Side-chain preferences of a minibinder against a DUF5063 domain-containing protein

The binder covers a largely helical surface of a DUF5063 domain-containing protein from Sphingomonadaceae, where aromatic and aliphatic side chains lie beside an acidic loop.

Target sequence: MNQSAAKIAHHFLSAVWDGNPPDESELIAALDQLLYNSHSVPFADCAEIDLDPPDRDYPELFKAVSVRFPALGYYPVVDPLETIDDEQTLADAIDDIADITNDLREVIWRDENLGADDAAWYFRLMYFHWGNHARRLSMYLHARQHG

Starting sequence of the 63-residue minibinder: MTALEKAKRIAKRYLRRHGVDVDAKEDEFEAEMEAFEDFVEENGHTTDVQGEMLYRVLDYYLR

Here is the predicted structure of the unmutated complex.
């Protein structure tokens, strides 16, 4: 069944940003729902309209996330497609939430200004980016709860 | 404007956000986008293929 990219984006953003901050179990559930439902968004074409979203203040967003989730922080990651001896890199749960938020807000902007097909196009195009953050963040939160 | 041209603009915006001076690295960026264009031509112009190549370009600069 096809689902709206904007609807999925709204649902996740509401879970994270409306009212009090979700606890870590609620955040994991929101991430699971986002990732599961993402596979129901159809592949579509971008609009022909030459209009870009306004620039967003990423440092301001990062700060808002850090205030809202002060217990979250850095964690090591490895690229699972690299050899075992490769160096770890450092991920940041605050950056994860900010990057997912920023991408999904652009999905909503595109739905409102360029149409549902362009929003679906952008959602799928950037799945590698917000999806990677979502999966890494989910694993980090799982480890905090059960590790 | 084509989907490929829009994807290039999105890539540049993301690289600049991560502190990459894309204008100073213009030759390198265009070479990577040439490989991206070749990949899209060989595998199709679907959003999934465009996303995969965008990932490879961003990963190259941000790794």

The target's helices present Trp121, Tyr122, Arg124, Leu125 and Phe128, and its loop adds Phe43, Asp50 and Asp52. The binder meets them mainly with its first and third helices. Each mutant carries one swap in the binder and is compared with the working design, the best design so far. Structures and outcomes alike come from computation, not from an assay.

1. Lys6→Tyr replaces a first-helix lysine that rests against target Cys46 and Trp121, hydrogen-bonds to the backbone of Ala47 and Ile49, and forms a salt bridge with Asp118, despite lying near Arg110. The predicted outcome is a large loss of affinity. The mutant cannot be placed reliably on the target, so its contacts are unknown. Tyrosine probably cannot reproduce the polar network of the charged amine, and lysine stays.

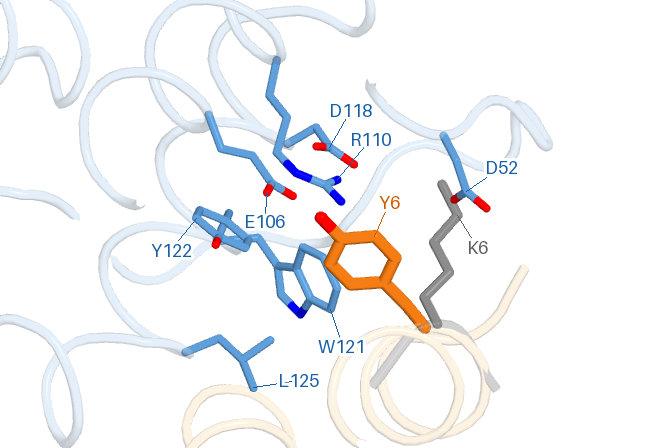
Lys6→Tyr is laid onto the earlier design's pose, with the old side chain gray, the new one orange and target residues, including Arg110, Asp118 and Trp121, blue. Only one of the repeated predictions is pictured each time, with dashes for its possible hydrogen bonds; the text goes by what most predictions agree on, which may be fewer bonds.

2. Thr47→Ala shortens a third-helix residue that touches target Phe43, Trp121, Arg124 and Leu125 and hydrogen-bonds to the backbone of Ala44. Against the working design, the swap is predicted to leave binding about unchanged. Alanine keeps only the Arg124 contact, while binder Met1 gains a backbone hydrogen bond with target Glu48. Losses and gains may offset each other, and the swap is not kept.

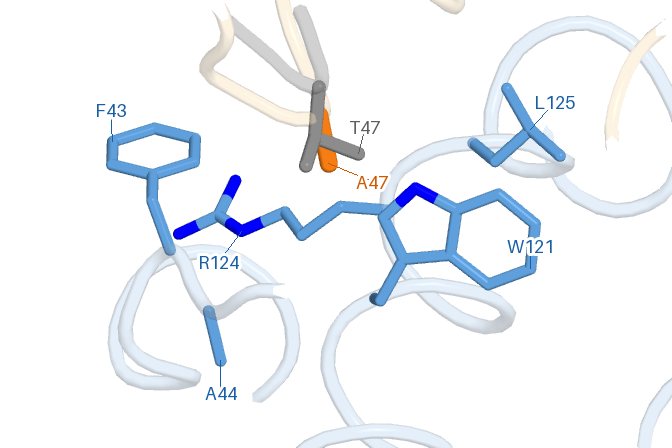
Thr47→Ala is shown with target Phe43, Ala44, Trp121, Arg124 and Leu125.

3. Arg9→Lys alters a first-helix residue that forms salt bridges with target Asp50 and Asp52. Per the model, the swap probably leaves recognition of the target intact. Lysine makes the same bridges, suggesting that the acidic loop accepts either positive side chain. The working design retains arginine.

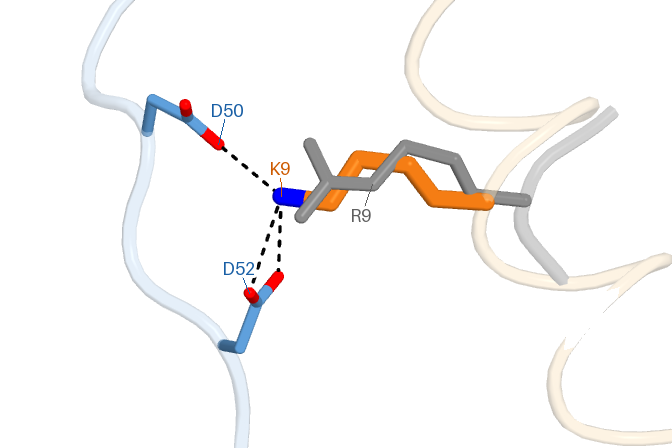
Arg9→Lys is shown with target Asp50 and Asp52.

4. Tyr55→Lys replaces a third-helix ring that lies against target Phe128. Compared with the working design, the mutant is predicted to bind more tightly. Lysine also touches Phe128, so the contacts do not readily explain the gain. Elsewhere, binder Met1 gains a backbone hydrogen bond with target Glu48 and binder Arg9 settles against target Asp52, which may reflect a small shift in seating. The swap is carried forward.

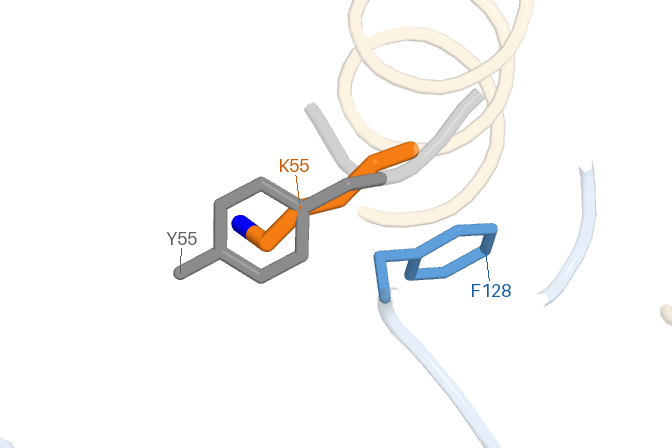
Tyr55→Lys is shown beside target Phe128.

5. Thr47→Ala is now made alongside binder Lys55, with the threonine again touching target Phe43, Trp121, Arg124 and Leu125. Modelled binding is better than that of the working design. Alanine contacts Trp121 and Arg124, and binder Thr46 reaches target Phe43, although binder Tyr14 leaves target Met126. A smaller side chain may let the helix settle more comfortably, but the earlier neutral result suggests that this depends on the surrounding sequence. Alanine is kept.

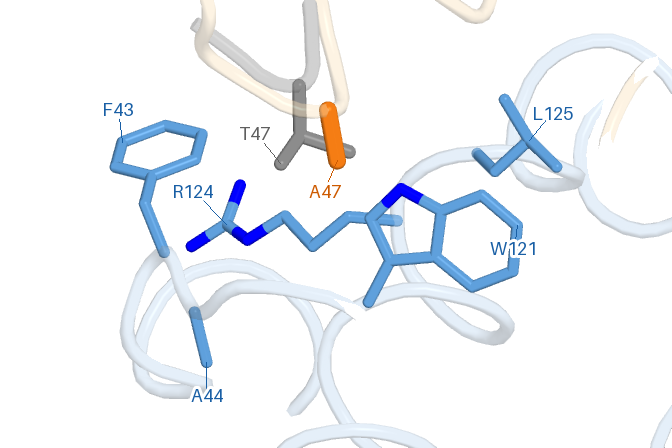
Thr47→Ala is shown among target Phe43, Trp121, Arg124 and Leu125.

6. Arg13→Tyr removes a first-helix charge that pairs with target Glu106 and lies near the like-charged Arg110. With this swap, predicted affinity is compromised. Tyrosine only grazes target Asp55, Arg56 and Asn102. The lost salt bridge apparently outweighs any relief from repulsion, so arginine remains.

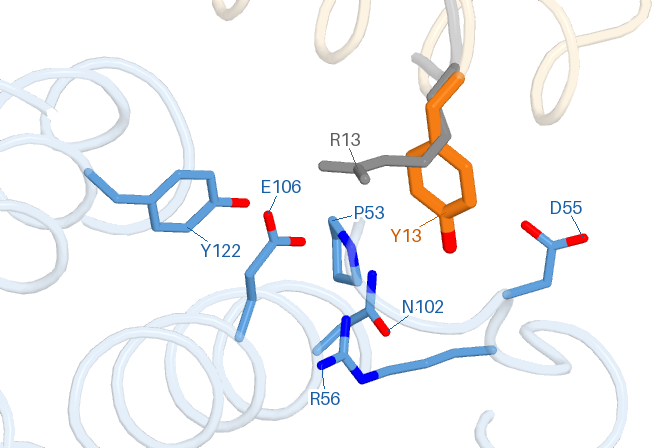
Arg13→Tyr is shown with target Asp55, Arg56, Asn102 and Glu106.

7. Ile10→Thr changes a first-helix residue nestled against target Trp121 and Tyr122. The prediction is a large loss of affinity. Threonine touches target Leu125 instead, while binder Arg13 and Tyr14 pick up target Pro53 and Met126, respectively. A shorter, polar side chain probably covers the aromatic rings poorly, and the mutant is set aside.

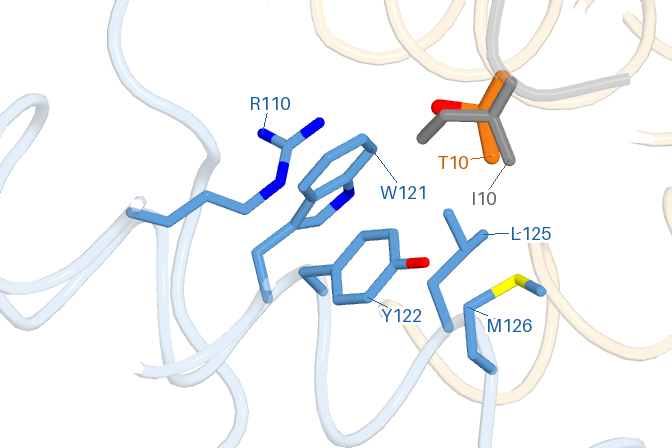
Ile10→Thr is shown with target Trp121, Tyr122, Leu125 and Met126.

8. Met1→Arg changes the binder's first residue, which touches target Asp50 and shares a backbone hydrogen bond with Glu48. The mutant is predicted to bind about as well as the working design. Arginine finds no lasting partner, while binder Thr2 gains contact with target Cys46. The terminal contacts seem dispensable or easily replaced, and methionine stays.

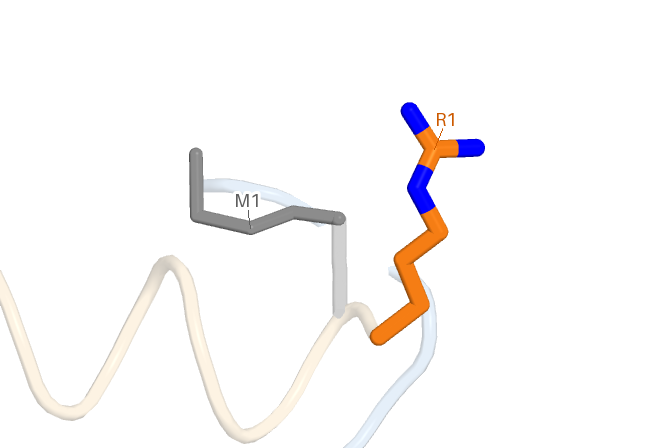
Met1→Arg is shown with the old binder laid onto the new pose and no target residue close enough to draw.

9. Lys55→Glu reverses the charge of the residue beside target Phe128. Per the model, recognition of the target is probably unaffected. Glutamate still leans on the ring, so the earlier gain at this position more likely comes from removing tyrosine than from adding a positive charge. Lysine remains in the working design.

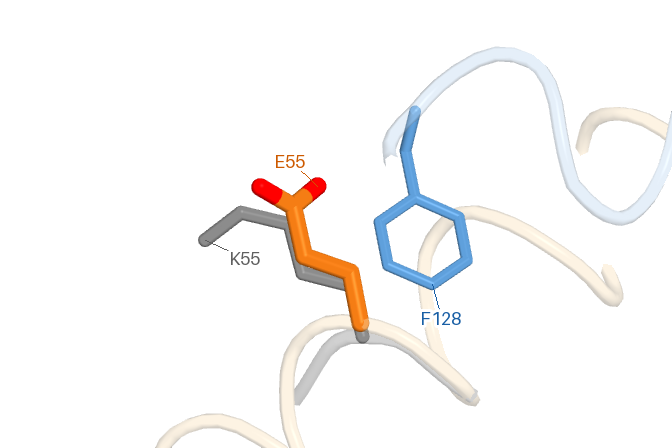
Lys55→Glu is shown beside target Phe128.

10. Ala7→Val enlarges a first-helix residue that only brushes target Trp121. Compared with the working design, the swap produces much tighter predicted binding. Valine sits against both Trp121 and Leu125, and its added methyl groups probably fill a hydrophobic gap that alanine leaves open. The mutant becomes the working design.

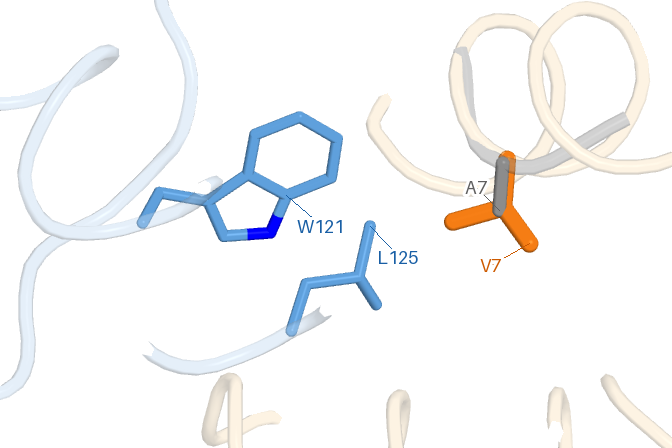
Ala7→Val is shown with target Trp121 and Leu125.

11. Ala47→Ile enlarges the residue that meets target Trp121 and Arg124. Computed binding is far worse than that of the working design. Isoleucine additionally reaches target Phe43 and Leu125, but binder Asp48 loses its own contact with Phe43. The extra bulk probably crowds a close approach between the proteins, so touching more residues need not mean a better fit. Alanine stays.

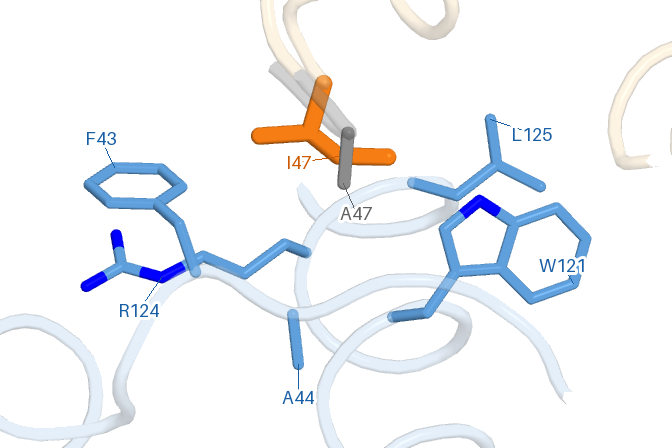
Ala47→Ile is shown with target Phe43, Trp121, Arg124 and Leu125.

12. Ala47→Leu puts a differently branched side chain in place of the same methyl group against target Trp121 and Arg124. Expected affinity is severely compromised. Leucine touches target Phe43, Arg124 and Leu125 but not Trp121, and binder Asp48 again parts from Phe43. The agreement between the isomers points to size rather than branching, and alanine is retained.

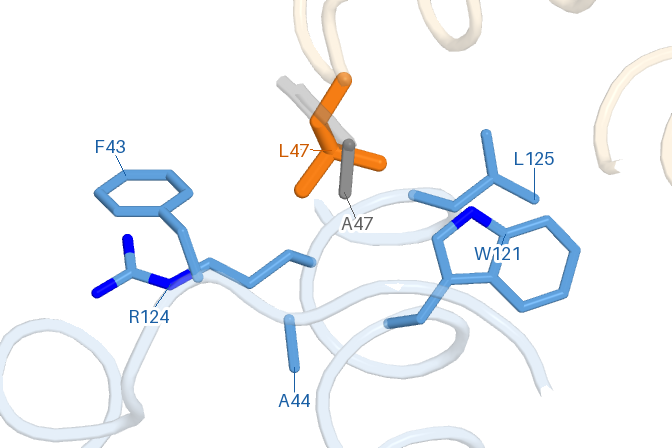
Ala47→Leu is shown with target Phe43, Trp121, Arg124 and Leu125.

13. Ile10→Met substitutes a longer, flexible side chain for the isoleucine against target Trp121 and Tyr122. The predicted outcome is a large drop in affinity. Methionine keeps both partners and adds Leu125, but binder Lys6 loses contact with target Trp121, and binder Arg13 loses its bridge to target Glu106. Together with the threonine mutant, this suggests that shape matters here as well as hydrophobicity. Isoleucine stays.

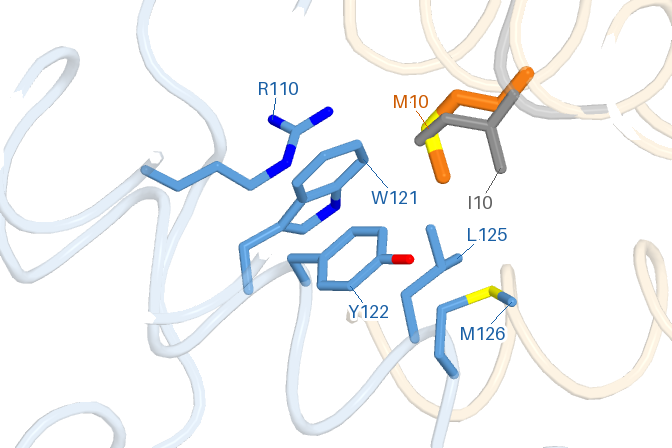
Ile10→Met is shown with target Trp121, Tyr122 and Leu125.

14. Asp48→Val replaces an acidic third-helix residue lying against target Phe43. The swap is predicted to yield a poorer binder than the working design. Valine still touches Phe43, while binder Lys6 slips from target Trp121. Aspartate often suits the start of a helix better than valine does, which may matter here, though the contacts do not establish a cause. The swap is dropped.

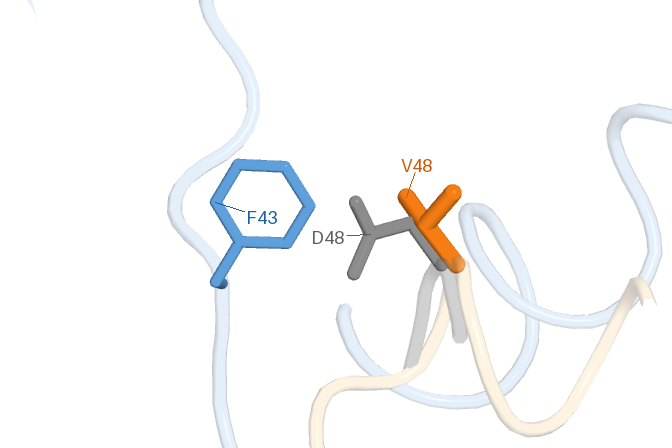
Asp48→Val is shown beside target Phe43.

15. Tyr61→Phe removes the hydroxyl from a third-helix residue with no persistent target contact. Per the model, the swap probably enhances recognition of the target. Phenylalanine likewise has no regular partner there, so the contacts offer no explanation, although an effect on the binder's own packing is possible. The swap is carried forward.

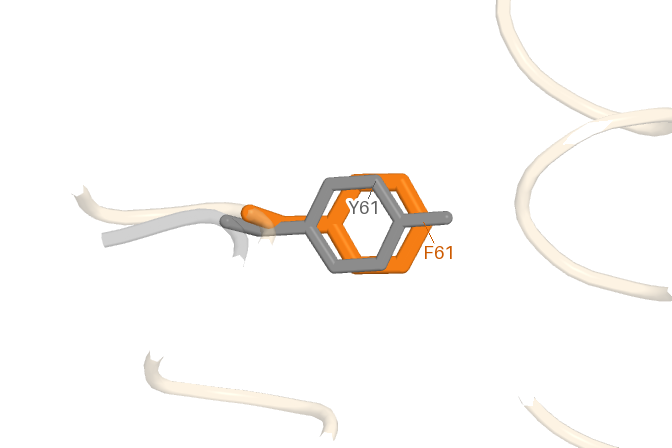
Tyr61→Phe is shown with no target residue near enough to draw.

16. Met1→Ala trims the terminal residue that touches target Asp50 and hydrogen-bonds to the backbone of Glu48. Predicted binding is roughly equivalent to that of the working design. Alanine preserves both interactions, and as with arginine, the identity of this side chain seems to matter little. Methionine is retained.

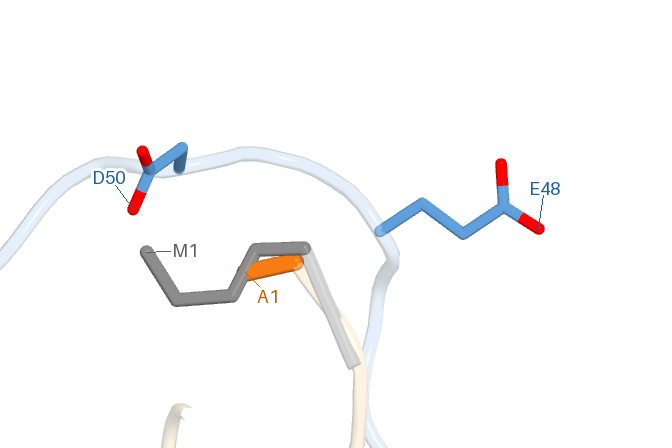
Met1→Ala is shown with target Glu48 and Asp50.

The best design overall is mutant 15, which carries Ala7→Val/Thr47→Ala/Tyr55→Lys/Tyr61→Phe. Its interface is modelled with confidence, and it is predicted to bind far better than the starting design.

Final sequence: MTALEKVKRIAKRYLRRHGVDVDAKEDEFEAEMEAFEDFVEENGHTADVQGEMLKRVLDYFLR

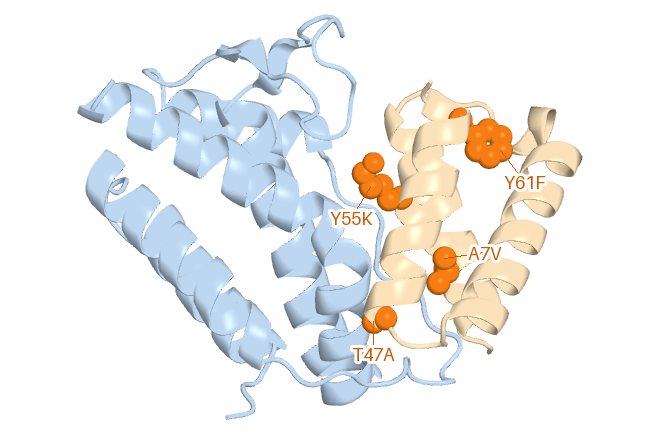
The final complex is shown with the target pale blue, the binder pale orange and the side chains that differ from the start as orange spheres.

The predictions favor a closely fitted hydrophobic center over target Trp121, Tyr122 and Leu125. On the binder, this means valine rather than alanine at position 7, and isoleucine rather than threonine or methionine at position 10. Binder position 47 does best with alanine in the later designs, tolerates threonine and fares badly with isoleucine or leucine.

Around this center, the predictions favor positive binder residues facing the target's acids: Lys6 at Asp118, arginine or lysine at position 9 toward Asp50 and Asp52, and Arg13 at Glu106. In the binder's third helix they prefer aspartate to valine at position 48, a flexible residue of either charge to tyrosine at 55, and phenylalanine to tyrosine at 61, while the first residue of the chain is permissive. The changes to avoid, on these predictions, are those that trade a salt bridge for an aromatic ring, disturb the fit at position 10 or add bulk at position 47.